How does a nanobody grip a surface that mixes hydrophobic side chains, acidic glutamates and exposed backbone? Burying the first is favorable, but the others give up water at a cost unless they find polar partners. The target here is an inhibitor I9 domain-containing protein from Aspergillus subgenus Circumdati.

Target: MPVIVYVADREMFRDDDSIFHEILASHGIQKGDYEVELYATFPMLIFDELSDDVISELETIEVVQIERVD

Starting nanobody: EVQLLESGGGLVQPGGSLRLSCAASGRIGHIILMAWFRQAPGKERELVSEIAGRINIYYADSVKGRFTISRDNSKNTLYLQMNSLKPEDTAVYYCNADILYSSDKENYWGQGTLVTVSS

Co-folded model of the target and the binder:
């Protein structure tokens, strides 16, 4: 089930050492495991699937919003 | 496929207000972004405002503080509230949407609605 992750902070996404990327890496998620769209405002990531544990950790980041696609 | 239909354009005096609507219909997947663009005579189409998800909102500098974008997910409808209108806001306004279907993202445009700001 696809999961969409919106990041409302370009530096959070661009910094490979940010808490955003630390969480992904801690769950074995690397670049290439998701698609990235760069809109005029902020990056949006599309995952084919994403576990509830990863979603819960990412949602602790104030600038992150997550939508599940049914 | 999806059809986007804009409405709410018209003739208004400087300082006036208009509210544009864009209704999506058809086989609507998951809408990930909706946006308003505008094109004035003799100019290139430009991004006015966009909304992605709930909190990712962009406004062009020329409209900040005057225009407000919003979205009603229950109606698959995008709005643009335009206040303090100026002659330079005169343009055809277009709705645009990125929609995700299973494995594919598709982009759609509306036909446009004309806004004329003149004395």
């Amino acid at each position: 089930m696809p999961v969409i992750v919106y990041v409302a902070d370009r530096e959070m996404f661009r910094d490979d050492d940010s808490i955003f990327h630390e969480i992904l890496a801690s769950h074995g998620i690397q670049k290439g495991d998701y698609e990235v769209e760069l809109y005029a405002t902020f990056p949006m990531l599309i995952f084919d699937e994403l576990s509830d544990d990863v979603i819960s950790e990412l949602e602790t980041i104030e600038v992150v919003q997550i939508e599940r696609v049914d | 496929e999806v059809q986007l239909l804009e409405s709410g354009g018209g003739l208004v005096q400087p300082g006036g207000s208009l509210r544009l609507s864009c209704a999506a219909s058809g086989r609507i997947g998951h809408i990930i972004l909706m946006a308003w663009f505008r094109q004035a005579p003799g100019k290139e189409r430009e991004l006015v405002s966009e909304i992605a998800g709930r909190i990712n909102i962009y406004y062009a500098d020329s409209v900040k503080g005057r225009f407000t974008i919003s979205r009603d997910n229950s109606k698959n409808t995008l709005y643009l509230q335009m206040n303090s209108l100026k002659p330079e806001d005169t343009a055809v306004y277009y709705c645009n949407a990125d929609i995700l279907y299973s494995s594919d993202k598709e982009n759609y445009w509306g036909q446009g609605t004309l806004v004329t700001v003149s004395s």

Structures and changes in binding are all computed, and no measurement confirms them. Numbering runs sequentially along each chain, not by an antibody scheme. Every edit is to the binder and is made on the incumbent, the best design so far.

## G53A/I55V/L100F

What does G53A/I55V/L100F do, when Gly53 grazes target Tyr6, Gln65 and Glu67, Ile55 meets target Gln65, and Leu100 rests on target Ile4? Predicted affinity decreases, and the starting design stays. No reliable pose emerges, so contacts cannot explain the loss.

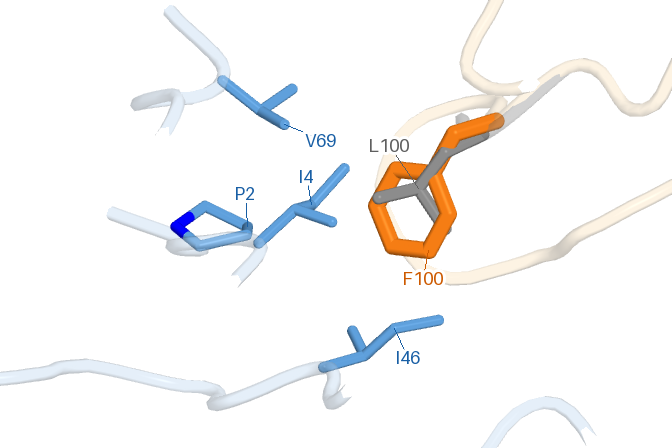
L100F near target Pro2, Ile4, Ile46 and Val69, with the old side chain gray, the new one orange and the target blue. In every panel, a dashed line is a polar contact in that particular model; some don't hold up in repeat predictions, and the text doesn't count them.

## I32M/D98L/K105R

Binder Ile32 touches target Ile4 and Met44, Asp98 hydrogen-bonds to target Tyr39, and Lys105 lies against target Glu37. How does I32M/D98L/K105R fare? It is a far better predicted binder and becomes the incumbent.

Met32 additionally reaches target Ile46, Leu98 covers target Glu37 and Tyr39, and Arg105 forms salt bridges with target Glu35 and Glu37. Binder Asn96 and Asn107 now hydrogen-bond to that tyrosine. Fuller packing and better charge matching probably both help, though no edit is isolated.

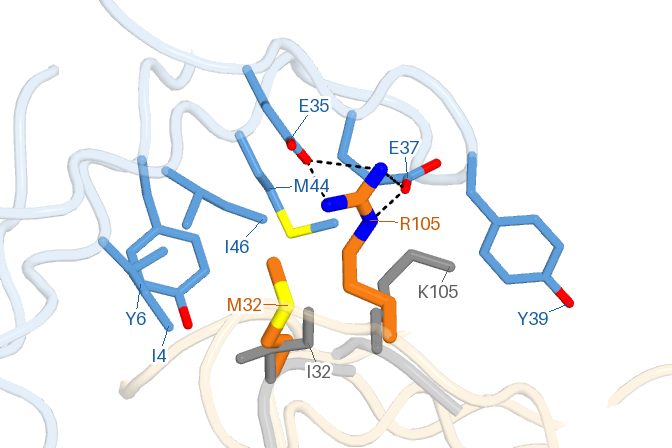
I32M and K105R with target Ile4, Glu35, Glu37, Met44 and Ile46.

## Y58K/L100I/R105G

What follows from Y58K/L100I/R105G, given that Tyr58 touches target Thr41, Leu100 touches target Ile4, and Arg105 pairs with the glutamates? Computed binding goes down sharply, and the incumbent stays. Lys58 still meets target Thr41 and Ile100 shifts to target Ile46, but Gly105 makes no lasting contact. The missing salt bridges are a likely cause.

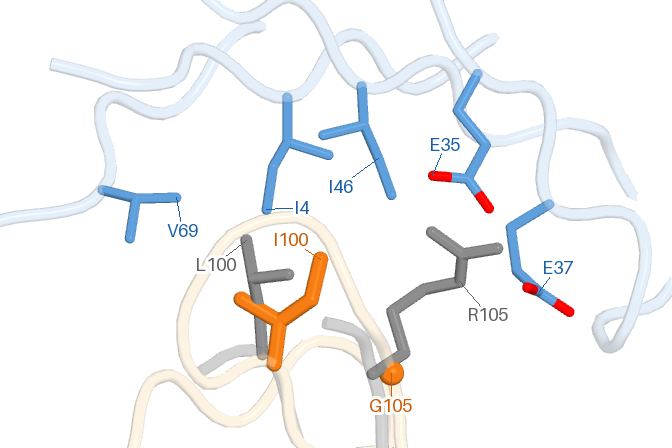
L100I and R105G with target Ile4, Glu35, Glu37 and Ile46.

## L33F/L100N/R105A

Binder Leu33 lies against target Tyr39 and Ala40, Leu100 against target Ile4, and Arg105 against the glutamates. What does L33F/L100N/R105A bring? Predicted affinity is much lower, so the edits are dropped. The pose is too uncertain to interpret, although alanine cannot supply arginine's salt bridges.

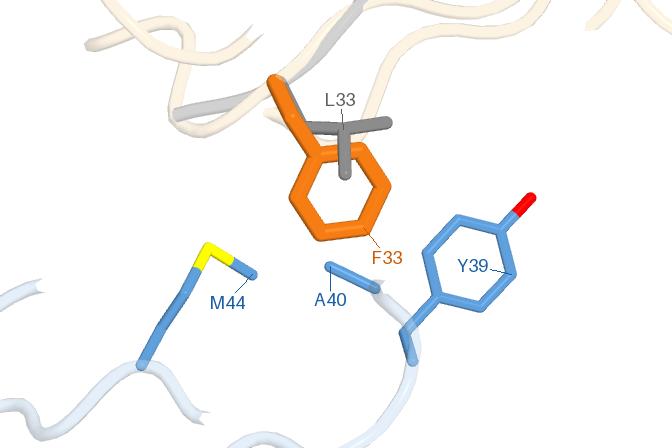
L33F, laid onto the earlier design's pose, with target Tyr39, Ala40 and Met44.

## I55R

Binder Ile55 rests against target Gln65, so what happens with I55R? Predicted affinity increases, and this design becomes the incumbent. Arg55 keeps that contact and hydrogen-bonds to the backbone of target Val64, while its own backbone bonds to target Gln65. A long hydrogen-bond donor seems to suit this polar edge.

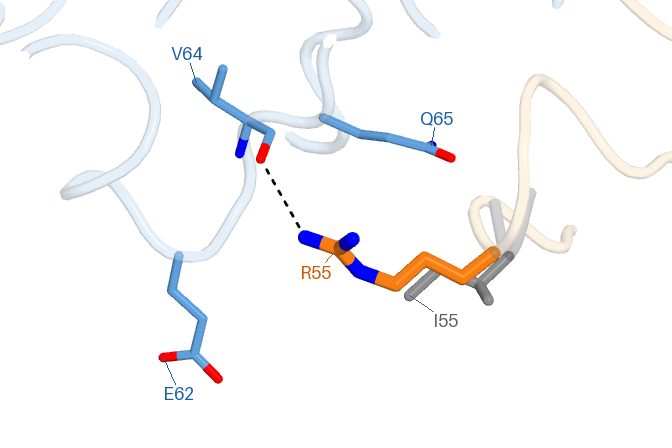
I55R with target Glu62, Val64 and Gln65.

## R54T/Y58D/N107G

How does R54T/Y58D/N107G compare, when Arg54 contacts target Gln65, Tyr58 target Thr41, and Asn107 target Tyr39? It is expected to be a much weaker binder and is set aside. Thr54 and Asp58 hydrogen-bond to the same partners, but Gly107 and binder Leu33 lose target Tyr39. Uncovering that ring may contribute, as may making the binder more negative against an acidic target.

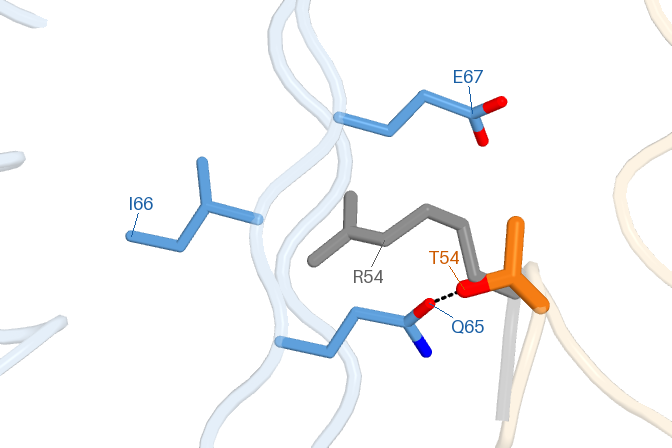
R54T with target Gln65, Ile66 and Glu67.

## H30I/R55S/R105K

Binder His30 touches target Ile4 and Val69 and hydrogen-bonds to target Glu67, Arg55 bonds to target Val64, and Arg105 pairs with the glutamates. Where does H30I/R55S/R105K lead? Predicted affinity decreases greatly, and the incumbent holds.

Lys105 preserves the salt bridges. However, Ile30 retains only target Val69, Ser55 bonds only to target Gln65, and binder Met32 and Arg54 lose backbone hydrogen bonds. These losses look more responsible than the lysine.

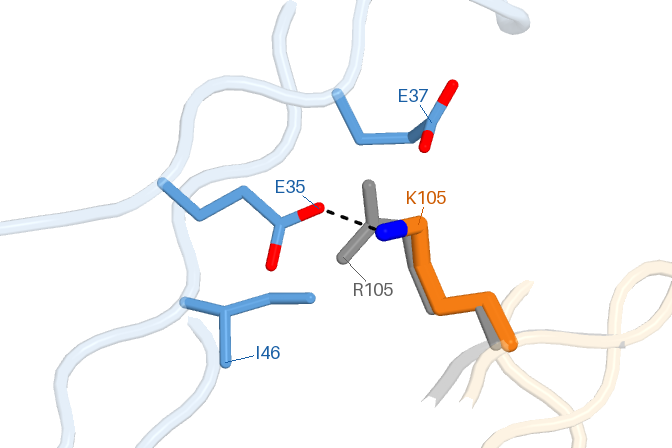
R105K with target Glu35, Glu37 and Ile46.

## N107V

Binder Asn107 both touches and hydrogen-bonds to target Tyr39. What does N107V do? Computed binding is essentially unchanged, and the incumbent stays. Val107 lies against the tyrosine without a hydrogen bond, suggesting that nonpolar contact serves about as well.

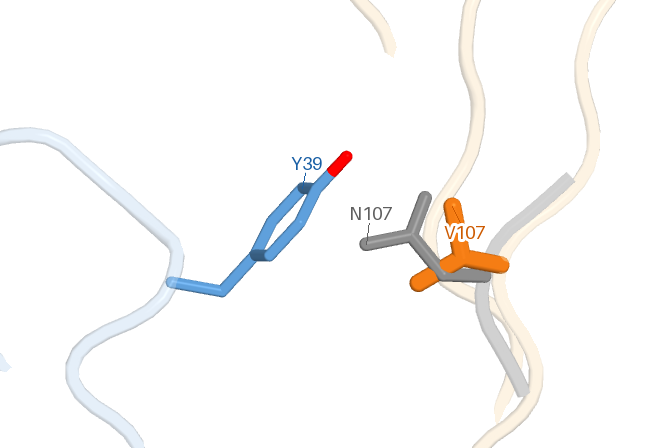
N107V with target Tyr39.

## H30Y/M32L/G53L

What comes of H30Y/M32L/G53L, where His30 touches target Ile4, Glu67 and Val69, Met32 spans target Ile4, Met44 and Ile46, and Gly53 hardly makes contact? The design is a poorer predicted binder and is not kept.

Tyr30 loses target Ile4, and Leu32 loses target Ile46. Leu53 makes broad contact, including target Tyr6 and Gln65, but binder Arg54 and Arg55 give up hydrogen bonds. The added bulk may displace their loop, CDR2.

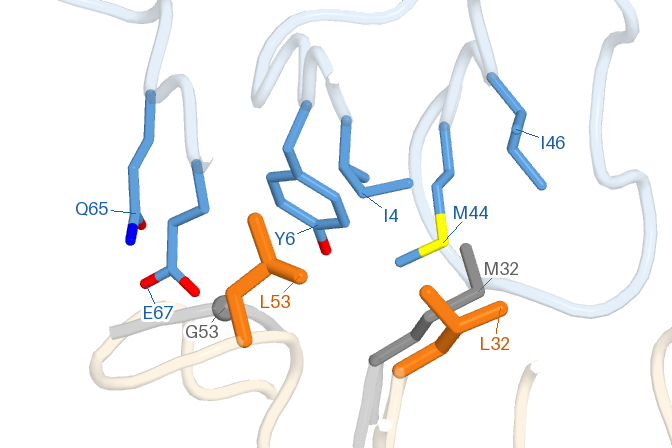
M32L and G53L with target Ile4, Tyr6, Met44, Ile46 and Gln65.

## G53D

Binder Gly53 only skims target Tyr6, Gln65 and Glu67. How does G53D fare? Computed binding goes down steeply, leaving the incumbent in place. Asp53 hydrogen-bonds to target Gln65, but binder Arg54 loses its backbone bond there, and binder Leu98 and Asn107 lose contacts with target Tyr39. Crowding is plausible, perhaps compounded by repulsion from target Glu67.

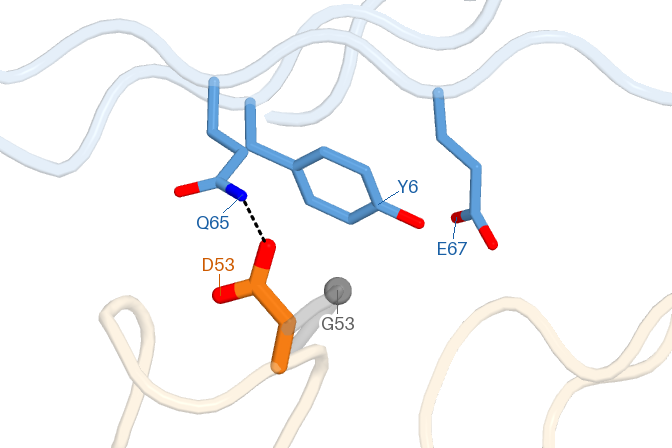
G53D with target Tyr6, Gln65 and Glu67.

## G53Q

What about G53Q, an uncharged replacement for the same lightly touching glycine? Predicted affinity is far lower, and glycine stays. Gln53 meets target Tyr6, while binder His30, Arg55 and Leu98 lose contacts with target Ile4, Val64 and Tyr39, respectively. Charge alone therefore seems not to be the problem.

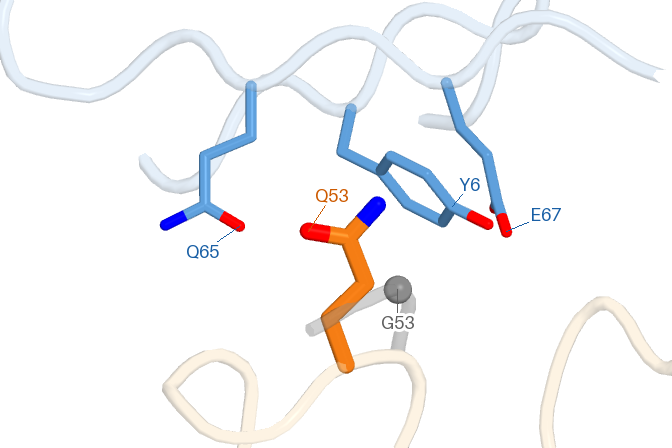
G53Q with target Tyr6, Gln65 and Glu67.

## S102R/E106Y/N107V

Binder Ser102 brushes target Pro2, Glu106 has no lasting partner, and Asn107 bonds to target Tyr39. What does S102R/E106Y/N107V do? Predicted affinity is about the same, so the incumbent remains. Val107 again touches the tyrosine, while Arg102 and Tyr106 find no stable contact, which probably explains their lack of effect.

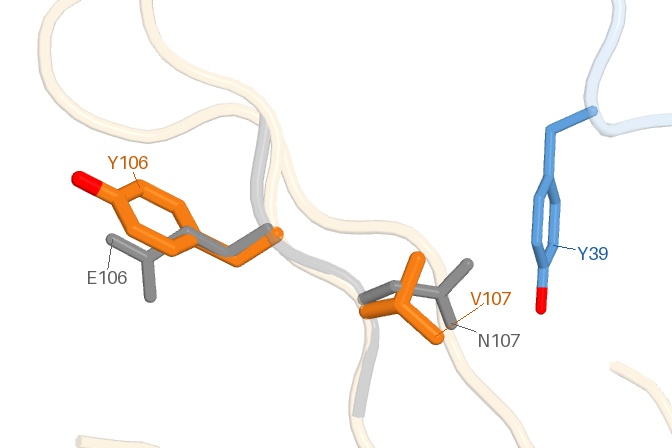
N107V and E106Y with target Tyr39.

## G53H

How does G53H compare with the glycine that grazes target Tyr6, Gln65 and Glu67? It is a much poorer predicted binder and is discarded. His53 lies against target Tyr6 and Gln65, but binder His30 and Leu100 leave target Ile4, and Arg55 loses target Val64. Every replacement tried here accompanies a loss, suggesting a need for glycine's small size or backbone freedom.

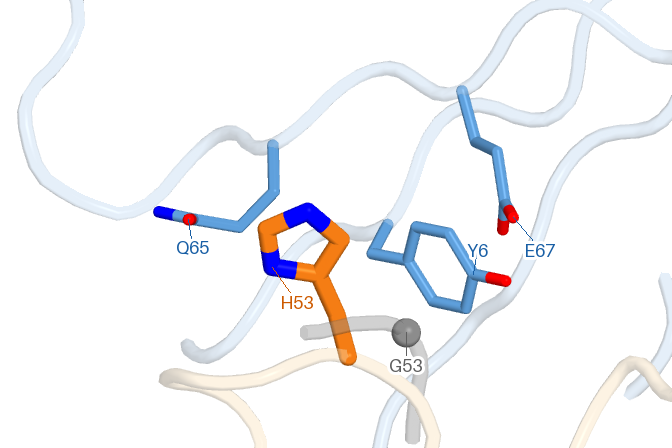
G53H with target Tyr6, Gln65 and Glu67.

## I31T/A52E/Y58N

Binder Ile31 brushes target Tyr6, Ala52 sits against that ring and bonds through its backbone to target Gln65, and Tyr58 touches target Thr41. What follows from I31T/A52E/Y58N? Predicted affinity decreases sharply, and the incumbent stays. Without a dependable pose, crowding by Glu52 is only a guess.

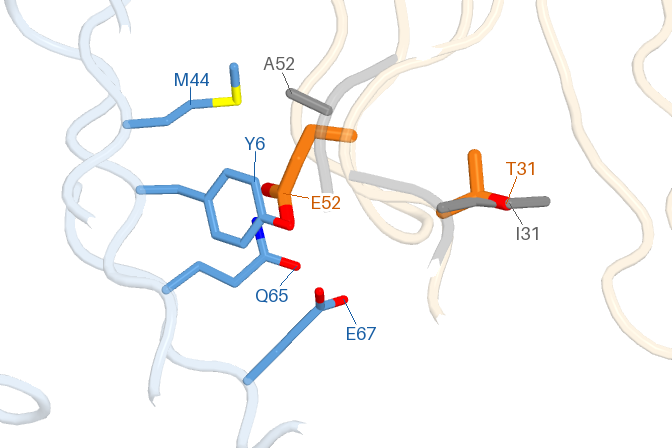
A52E and I31T, laid onto the earlier design's pose, with target Tyr6, Met44, Gln65 and Glu67.

## E50V/R55G/N56S

What happens with E50V/R55G/N56S, when Glu50 hydrogen-bonds to target Thr41, Arg55 to target Val64, and Asn56 to target Gln65? A far weaker binder is expected, so the edits are dropped. No trustworthy pose shows why, but valine and glycine lack the side-chain groups for such bonds.

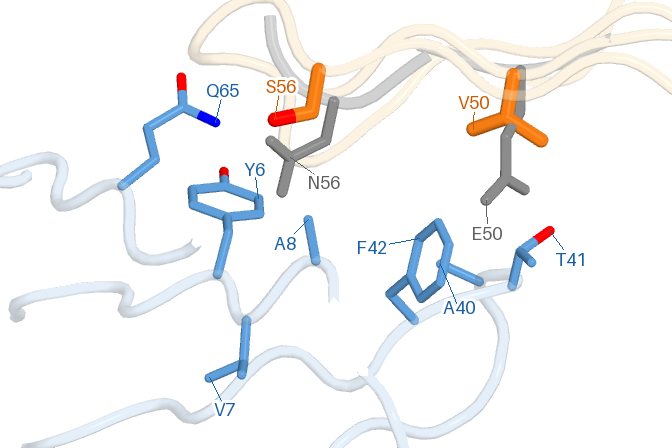
N56S and E50V, laid onto the earlier design's pose, with target Ala8, Ala40, Thr41 and Gln65.

## L33F/L100Y/N107V

Binder Leu33 touches target Tyr39 and Ala40, Leu100 touches target Ile4, and Asn107 bonds to target Tyr39. How does L33F/L100Y/N107V fare? Computed binding goes up, making this the incumbent.

Phe33 keeps its partners, Val107 rests on target Tyr39, and Tyr100 spreads across target Pro2, Ile46 and Val69, although binder Met32 loses its backbone bond to target Tyr6. Since N107V alone is neutral, the rings may supply the gain by covering more surface. Neither is isolated, and both L33F and a ring at position 100 appear in poorer designs with other edits.

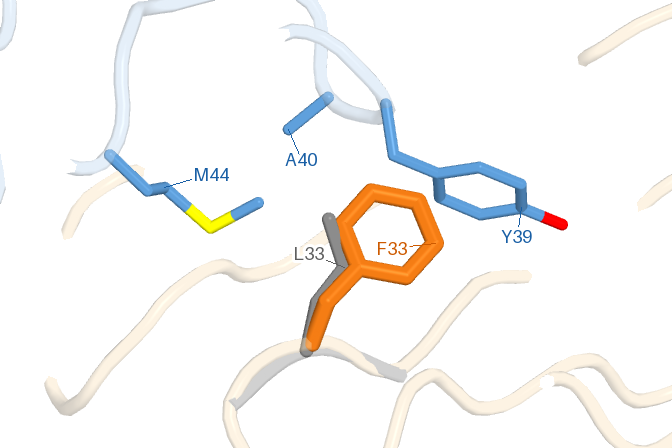
L33F with target Tyr39, Ala40 and Met44.

## What the predictions favor

The best design carries I32M/L33F/I55R/D98L/L100Y/K105R/N107V and is a far better predicted binder than the start, with a confidently modelled interface.

Final nanobody: EVQLLESGGGLVQPGGSLRLSCAASGRIGHIMFMAWFRQAPGKERELVSEIAGRRNIYYADSVKGRFTISRDNSKNTLYLQMNSLKPEDTAVYYCNALIYYSSDREVYWGQGTLVTVSS

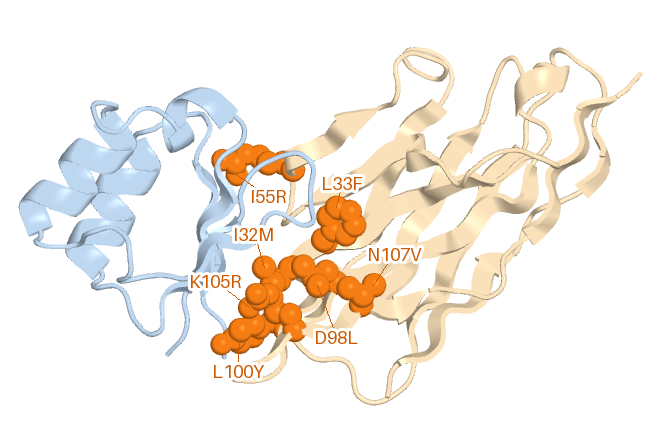
The final complex, target pale blue and binder pale orange, with side chains that differ from the start as orange spheres.

The predictions favor large hydrophobic or aromatic side chains at binder positions 32 and 100, over the target's patch of Pro2, Ile4, Met44, Ile46 and Val69. They also favor surrounding target Tyr39 with nonpolar residues at 33 and 98, a hydrogen bond from Asn96, and either valine or asparagine at 107.

Around these patches, they favor a positive charge at binder position 105 for target Glu35 and Glu37, and arginine at 55 for the backbone of target Val64. Binder His30 and Arg54 pair with target Glu67, and Glu50 with target Thr41, though none is tested alone. The changes to avoid are replacing Gly53 and, on evidence from combined edits, removing the charge at 105 or shortening the polar side chains of CDR2.